# Fitting an antibody to the helices of an exonuclease subunit

The starting design is an antibody Fv set against the helices of the exodeoxyribonuclease 7 small subunit from Dialister. Nothing here is measured in a lab: the structures are predicted, and each effect is judged from a computer model's assessment of the interface.

Target: MMEKKFEDCMEELSSVVSQLQKEETPLEEMLVQYKKGTEAAMACLTILKETERDIHDISVEIEKLIQQGEETRDKRNNGK

Starting design: VH: EVQLVESGGGLVQPGGSLRLSCAASGYTISDYSMHWVRQAPGKGLEWVGYNSLYFSVTNYNEKFKGRFTISSDKSKNTAYLQMNSLRAEDTAVYYCSRLEIGFIFGYWGQGTLVTVSS VL: DIQMTQSPSSLSASVGDRVTITCRASQAITSLLAWYQQKPGKAPKLLIYSASTLQTGVPSRFSGSGSGTDFTLTISSLQPEDFATYYCQEMLYGTATFGQGTKVEIK

A model of the two together, with the target as the first chain:
Amino acid sequence: MMEKKFEDCMEELSSVVSQLQKEETPLEEMLVQYKKGTEAAMACLTILKETERDIHDISVEIEKLIQQGEETRDKRNNGK
Amino acid sequence: EVQLVESGGGLVQPGGSLRLSCAASGYTISDYSMHWVRQAPGKGLEWVGYNSLYFSVTNYNEKFKGRFTISSDKSKNTAYLQMNSLRAEDTAVYYCSRLEIGFIFGYWGQGTLVTVSS
Amino acid sequence: DIQMTQSPSSLSASVGDRVTITCRASQAITSLLAWYQQKPGKAPKLLIYSASTLQTGVPSRFSGSGSGTDFTLTISSLQPEDFATYYCQEMLYGTATFGQGTKVEIK
């Protein structure tokens, strides 16, 4: 049961990261995906902490999410 | 526009209970996790915990486990912080805040004061 | 559990001074570090996220740097509206941790 919740969260996070790596995604859709990824990552971390699982894999995906979010915010802040 | 309004604060005796509400408008609360942060008078910020309706997860600062319960009601677009077995040390302003893109707190309510005193 | 330690706990400065505040994490937190400003009676306001990125509407005299465990907030030329308390914050391990705060007072 805990494993089903974790796998669901991780699958959603991985899907978001994959979608954010697509070069043709519109800015509005990228922001929606980044939002979904942030929430999924938080849920994954919550479940990992409760089960004392290794967080290495989630840390890698979080770093990817951070990089994509910084690029998205840079585009917005530059007025384009 | 996103707005968060806390309510339910007041004076309560040690050992008592109080439920705080965080009414959200301008968005649907199941779309973002809701976090609670408190600040004792003259002190710093302290994270209490959060709830995600979408993922059905809740987590707490270890300090509060067993005494505080965080929940949300989608039909009222409102988050709750139930506080039991209150102590003088729980005297603080309690804020709700929505988690934003990038793991930050960008929207905050005005806070509601809880005073635990005899 | 991550501990966030800010230095100094308070400082006095004059308008126009360069102010530097540091935040140290007990474990590496990548660049997942935010800075907040808080004035008395008000909720905190986000200044900087991801260690170095300014939030929209924040004056360019604010800057952030660092990664891993050591982070810095700099105000290049202190203005009257900058006298406040500043907090760093991380959220890498499923919980959020704030530093204890740095109060910037007028000299």
């Amino acid at each position: 049961m805990m494993e089903k919740k974790f796998e669901d969260c991780m699958e959603e996070l991985s899907s978001v990261v994959s979608q954010l790596q697509k070069e043709e995604t519109p800015l509005e859709e990228m922001l929606v995906q980044y939002k979904k990824g942030t929430e999924a990552a938080m849920a994954c971390l919550t479940i990992l902490k409760e089960t004392e699982r290794d967080i290495h894999d989630i840390s890698v995906e979080i770093e990817k999410l951070i990089q994509q979010g910084e690029e998205t915010r840079d585009k917005r802040n530059n007025g384009k | 526009e996103v707005q968060l309004v806390e309510s339910g604060g007041g004076l309560v005796q040690p050992g008592g209970s109080l439920r705080l509400s965080c009414a959200a408008s301008g968005y649907t609360i199941s779309d973002y996790s809701m976090h609670w942060v408190r600040q004792a008078p003259g002190k710093g910020l302290e994270w209490v915990g959060y709830n995600s309706l979408y993922f059905s997860v809740t987590n707490y600062n270890e300090k509060f486990k067993g005494r505080f319960t965080i929940s949300s009601d989608k039909s009222k677009n409102t988050a709750y912080l139930q506080m039991n077995s209150l102590r003088a040390e729980d005297t603080a302003v309690y804020y709700c805040s929505r988690l934003e893109i990038g793991f930050i707190f960008g929207y905050w309510g005005q806070g509601t004061l809880v005073t635990v005193s005899s | 559990d991550i501990q966030m330690t800010q230095s100094p706990s308070s400082l006095s400065a004059s308008v126009g001074d360069r102010v530097t505040i540091t935040c140290r994490a007990s474990q590496a937190i990548t660049s997942l570090l935010a800075w907040y400003q808080q004035k008395p009676g008000k909720a905190p306001k986000l200044l900087i996220y991801s260690a170095s990125t300014l939030q929209t509407g924040v004056p360019s005299r604010f800057s952030g740097s660092g990664s891993g465990t050591d982070f810095t907030l700099t105000i290049s030329s202190l203005q009257p509206e900058d006298f406040a308390t500043y907090y760093c914050q991380e959220m890498l391990y499923g919980t959020a941790t704030f530093g204890q705060g740095t109060k910037v007072e007028i000299k």

Binder residues carry H: for the heavy chain or L: for the light, and target residues have no prefix. Numbering is sequential along each chain rather than following an antibody scheme.

CDR-H1 hydrogen-bonds to K35 and E39, while CDR-H2 covers a stretch including C9, E12, A43 and I47. CDR-H3 lies against Y34, T38 and M42 and reaches across to I62 and L65. The light chain meets K49, I55, I66 and R73. Each mutant is built on and compared with the baseline, the best design so far.

## CDR-H3 and the light chain beside it

L:S50E alters a CDR-L2 serine that only grazes I66 and E70. Affinity is expected to stay about the same, so the serine remains. The glutamate makes no lasting contact, and its charge probably stays in solvent, away from E70.

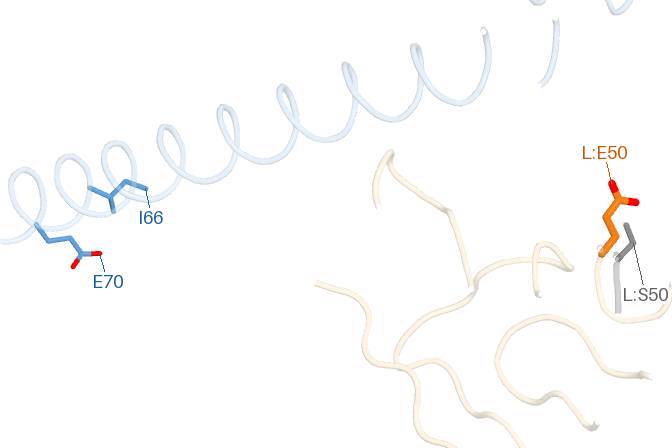
L:S50E beside I66 and E70, with the old side chain in gray, the new one in orange and target residues in blue. These views use one predicted model apiece and draw its polar contacts as dashes; the discussion ignores those that don't recur across predictions.

H:L99K + H:F103L changes two hydrophobic CDR-H3 residues. The leucine rests on T38 and M42, and the phenylalanine on T38, A41, I62 and L65. This pair is expected to reduce affinity sharply and is dropped. The model cannot place the mutant with confidence. Burying a lysine is costly, and leucine fills less space than phenylalanine, so either could be responsible.

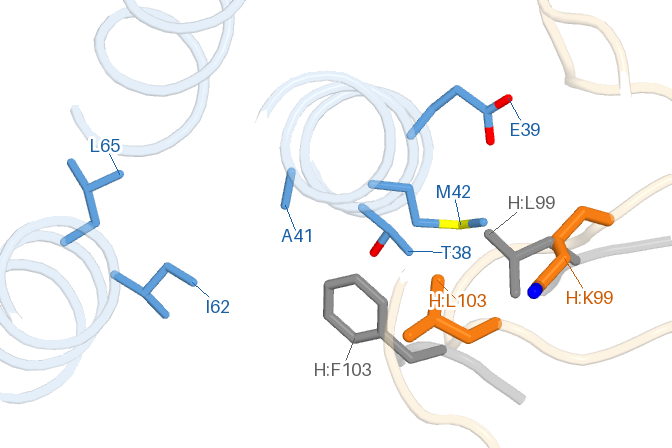
H:L99K + H:F103L with T38, A41, M42, I62 and L65.

In H:G102D + L:T30N, the CDR-H3 glycine gives up a position where its backbone hydrogen-bonds to T38, and the CDR-L1 threonine one where it brushes E63. No real change in affinity is predicted, and the baseline stands. The aspartate hydrogen-bonds to Y34 and forms a salt bridge with R73, but the backbone bond to T38 goes, as does H:L99's packing there. The asparagine only skims E63 and I66. Gains and losses may simply cancel.

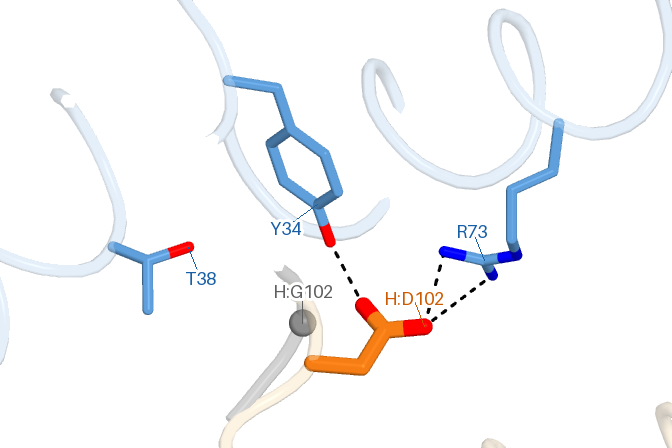
H:G102D with Y34, T38 and R73.

## Around E39, I55 and R73

H:S33E + L:Y93N replaces a CDR-H1 serine that hydrogen-bonds to E39 through both backbone and side chain, and a CDR-L3 tyrosine that lies on I55. Reduced affinity is expected, and neither substitution is kept. No reliable pose emerges. A glutamate facing E39 would plausibly be repelled, though losing the ring over I55 could also matter.

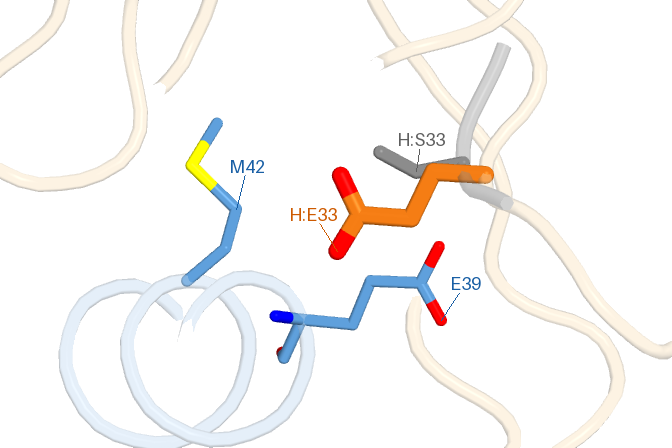
H:S33E with E39 and M42.

L:Y49T + L:L92Y removes a framework tyrosine that packs against R73 and hydrogen-bonds to it, and enlarges a CDR-L3 leucine in faint contact with L45 and I62. The combination is expected to enhance affinity and becomes the baseline. Neither new side chain holds a steady contact in this model, so the contacts do not explain the gain, and neither substitution can claim it alone.

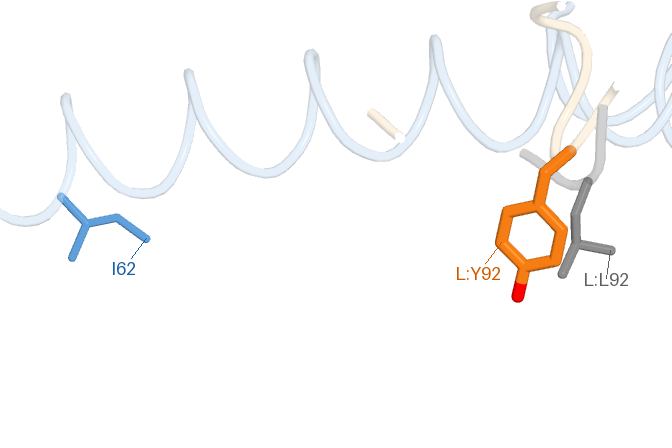
L:L92Y near I62.

## CDR-H2 over M42 to I47

H:Y50Q takes away a tyrosine that packs on M42 and hydrogen-bonds to both the M42 backbone and T46. The substitution is expected to reduce affinity, so the tyrosine stays. Glutamine hardly reaches either residue, and the pose shifts. H:F103 picks up I62 and I66, while a salt bridge from H:E62 to R53 disappears. Glutamine can form hydrogen bonds too, but it probably lacks the reach and rigid, flat surface this spot needs.

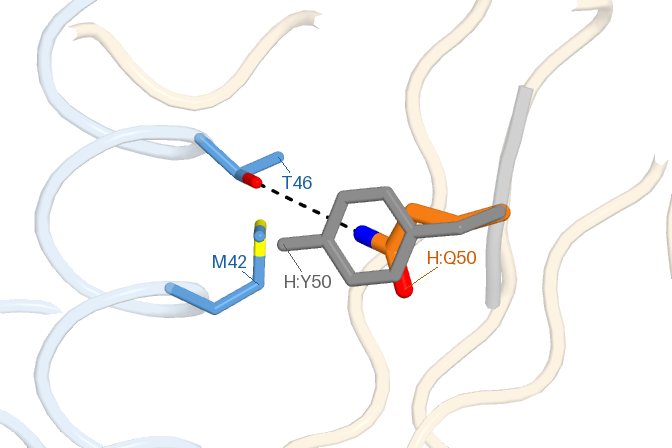
H:Y50Q with M42 and T46, the old binder laid onto the new pose.

H:V57W puts tryptophan in place of a valine that sits on A43 and I47. A large loss of affinity is expected, and the mutant is set aside. With no confident pose to inspect, the likeliest explanation is that the rigid double ring is too bulky to fit against the helix.

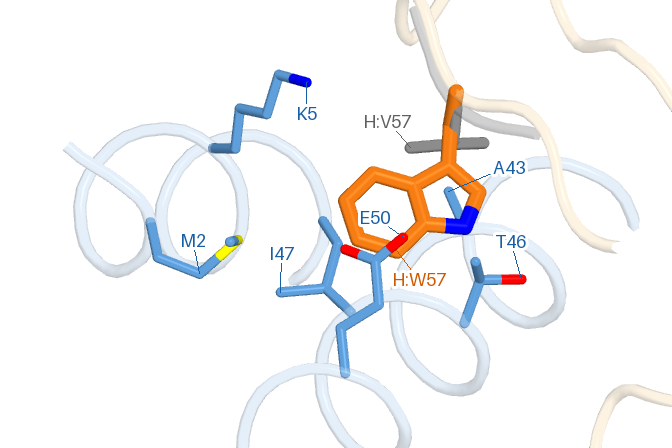
H:V57W laid onto the earlier design's pose, with K5, A43, T46 and I47.

## The tip of CDR-H3 and CDR-L3

H:I101E puts a charge where isoleucine currently packs on the target's L31, Y34 and K35. It is expected to enhance affinity and joins the baseline. The glutamate still lies along Y34 and K35, and now meets R73 with packing, a backbone hydrogen bond and a salt bridge. H:F103 gains L65 and I66, and L:L32 gains I66, although H:D31 loses its bond to K35 and H:E62 its bridge to R53. Glutamate probably suits the site because its carbon stem can pack while its tip pairs with the arginine.

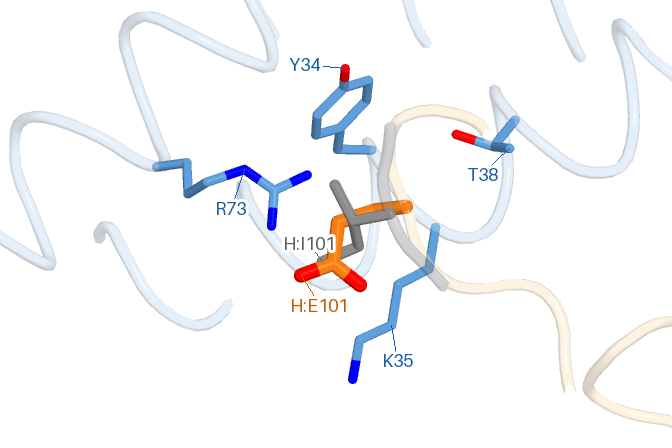
H:I101E with Y34, K35, T38 and R73, the old binder laid onto the new pose.

H:E101F + L:Y93L exchanges that glutamate, with its hold on Y34, K35 and R73, for a ring, and trims the tyrosine on I55. The pair is expected to reduce affinity greatly and is discarded. Leucine still covers I55, and phenylalanine packs on Y34, G69 and R73, but the salt bridge is gone. Despite a few new contacts elsewhere, H:L99 and H:G102 let go of T38 and H:Y54 of E12. The lost charge pair and an unsettled CDR-H3 are plausible causes, though the light-chain change may contribute.

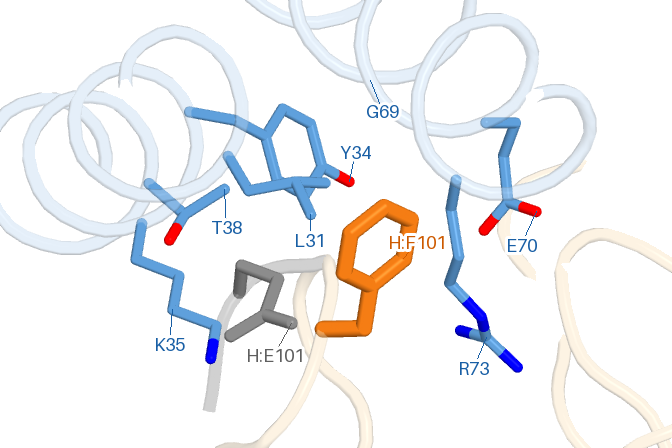
H:E101F with Y34, K35, T38, G69 and R73.

L:M91I swaps a CDR-L3 methionine resting on M42 for a branched side chain. Predicted affinity is essentially unchanged, and the methionine is retained. Isoleucine also packs on M42, with some reshuffling of nearby contacts, which suggests that either hydrophobic shape will do.

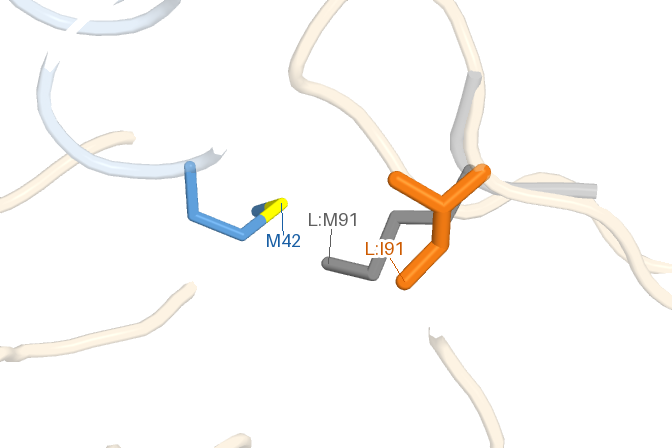
L:M91I against M42.

## E12 and the surface around T38

H:Y54S + H:E100D shortens a CDR-H2 tyrosine that hydrogen-bonds to E12 and a CDR-H3 glutamate that grazes T38. The mutant is expected to leave affinity much as it was and is not adopted. Serine loses touch with the target, while aspartate stays at the fringe of T38. The E12 bond seems dispensable, perhaps because water can replace it.

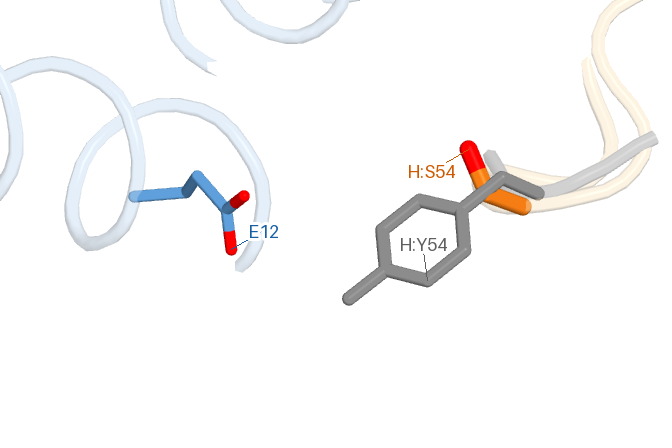
H:Y54S near E12.

H:L99F + H:F103Y enlarges the leucine on T38 and M42 and adds a hydroxyl to the ring that now spans T38, A41, M42, L65 and I66. Affinity is expected to fall, so both stay as they were. H:F99 keeps the leucine's partners, but H:Y103 holds only T38 and M42. A hydrogen bond that L:Y92 makes to E63 in the baseline is also lost. Crowding, or a polar group in a greasy pocket, may keep the ring from seating.

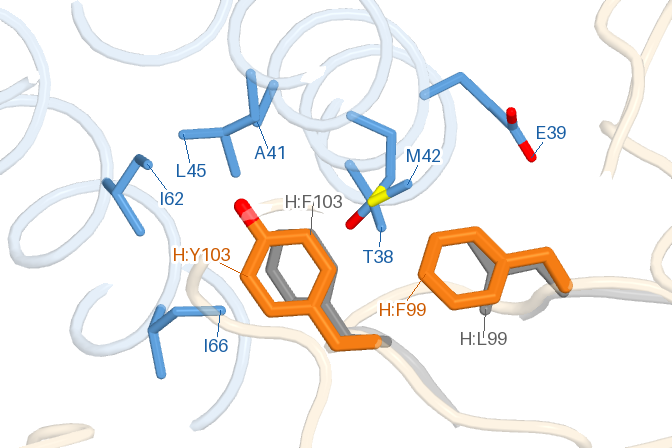
H:L99F + H:F103Y with T38, A41, M42, I62 and I66.

H:Y54H offers E12 a histidine in place of its tyrosine partner. The expected effect on affinity is negligible, and the baseline is unchanged. Histidine preserves the hydrogen bond, yet fares like the serine mutant that lacked it, further suggesting that this position is forgiving.

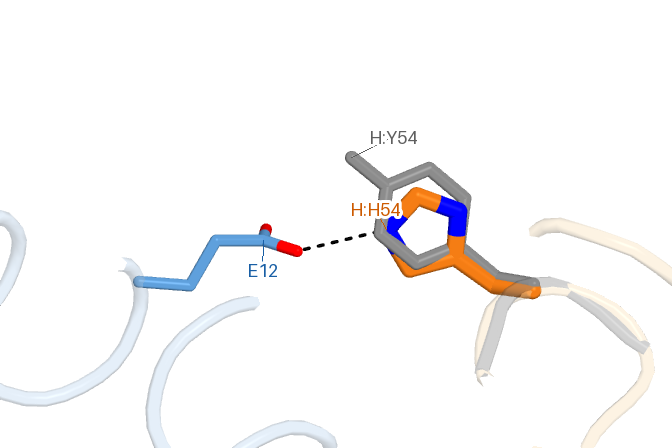
H:Y54H with E12.

H:Y32N + H:E101Y alters two neighbors of K35. The CDR-H1 tyrosine packs on it and hydrogen-bonds to it, and the glutamate also engages Y34 and R73. Together they are expected to reduce affinity, and neither is carried forward. Asparagine merely brushes E39, and H:Y101 lies on L31, Y34 and K35 without engaging R73. H:F103 also loses A41 and L65. The missing salt bridge and the thinner cover on K35 could both be to blame.

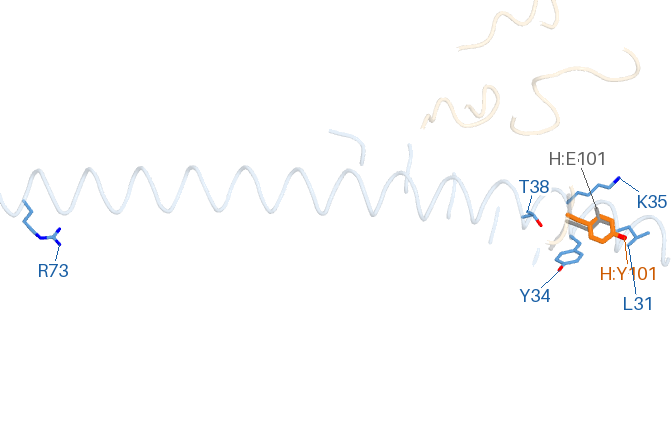
H:E101Y with L31, Y34, K35 and R73.

## The CDR-H2 edge and the charged contacts

H:V57L + H:G106D lengthens the valine on A43 and I47 and changes a CDR-H3 glycine that has no steady target contact. This mutant is expected to enhance affinity and takes over as the baseline. Leucine keeps both partners and adds K5 and T46. The H:F55 backbone gains a hydrogen bond to K5, and L:D1 forms a salt bridge with K49. A modest, flexible extension may fill space that tryptophan could not fit. The aspartate stays off the target, but an indirect contribution cannot be excluded.

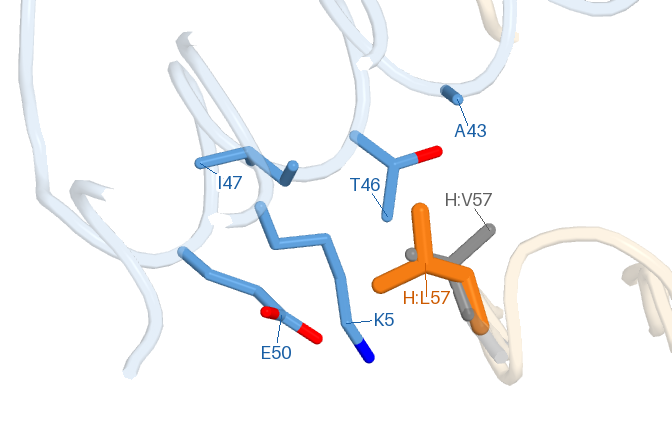
H:V57L with K5, A43, T46 and I47.

H:T58K changes the neighboring threonine, which lightly touches T46. Affinity is expected to hold steady, and the threonine stays. Lysine makes the same marginal contact and probably points its charge into solvent.

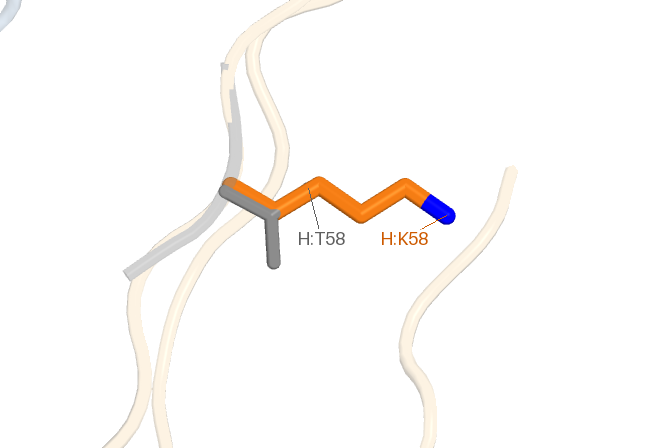
H:T58K, with no target residue close enough to be drawn.

H:S33E + H:E101Q replaces the serine bonded to E39 and neutralizes the glutamate that lies on Y34 and K35 and pairs with R73. A steep drop in affinity is expected, so the baseline is kept. The model finds no convincing pose, as with the other mutant containing H:S33E. Repulsion from E39 is a suspect in both, and here the loss of the charge pair with R73 may add to it.

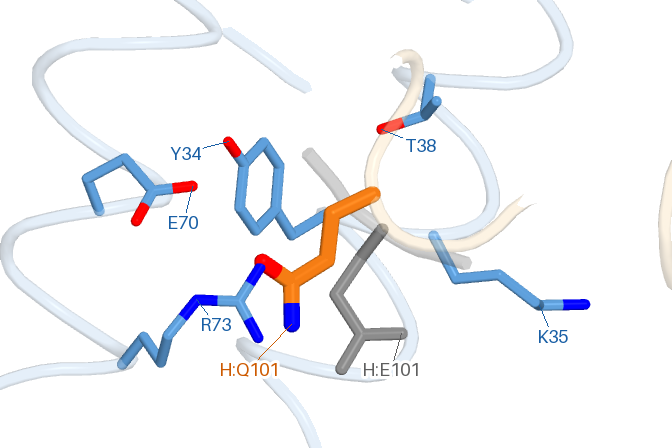
H:E101Q laid onto the earlier design's pose, with Y34, K35 and R73.

## What this target wants

The best design carries H:V57L + H:I101E + H:G106D + L:Y49T + L:L92Y. Its interface is modelled with confidence, and it is expected to have much higher affinity than the starting design.

Best design: VH: EVQLVESGGGLVQPGGSLRLSCAASGYTISDYSMHWVRQAPGKGLEWVGYNSLYFSLTNYNEKFKGRFTISSDKSKNTAYLQMNSLRAEDTAVYYCSRLEEGFIFDYWGQGTLVTVSS VL: DIQMTQSPSSLSASVGDRVTITCRASQAITSLLAWYQQKPGKAPKLLITSASTLQTGVPSRFSGSGSGTDFTLTISSLQPEDFATYYCQEMYYGTATFGQGTKVEIK

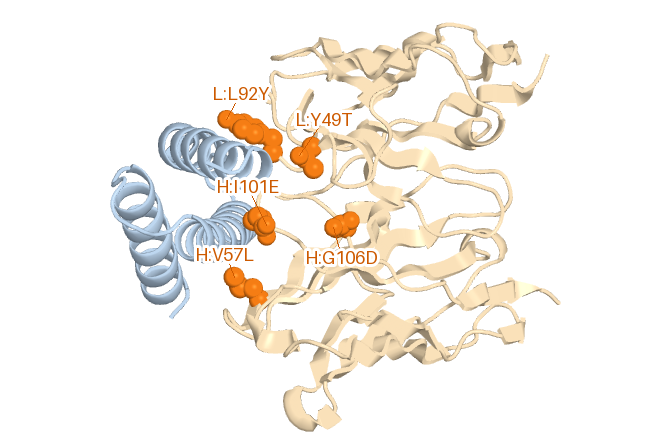
The whole final complex, with the target in pale blue, the binder in pale orange and side chains that differ from the start as orange spheres.

The predictions favor a snug, nonpolar center over T38, A41, M42, L65 and I66, supplied by H:L99 and H:F103, with methionine or isoleucine at L:91. Beside it, H:Y50 provides a ring for M42 and a hydroxyl for T46. A medium-sized aliphatic residue suits H:57, with leucine in the best design. H:F55 covers C9, A40 and A43 in the final model, though no mutant tests it.

Around that center, the predictions favor glutamate at H:101 to pair with R73, and keeping the small hydrogen-bonding serine at H:33 for E39. The tyrosines at H:32, L:92 and L:93 meet K35, E63 and I55/H56 respectively, but their individual worth is unresolved. H:54, H:58 and L:50 appear tolerant and offer little gain with the residues tried.

The clearest things to avoid are tryptophan at H:57 and glutamine at H:50, each unfavorable on its own. Evidence from paired substitutions also argues against an acid facing E39, giving up the charge at H:101, and adding charge, polarity or bulk to the H:99 and H:103 core.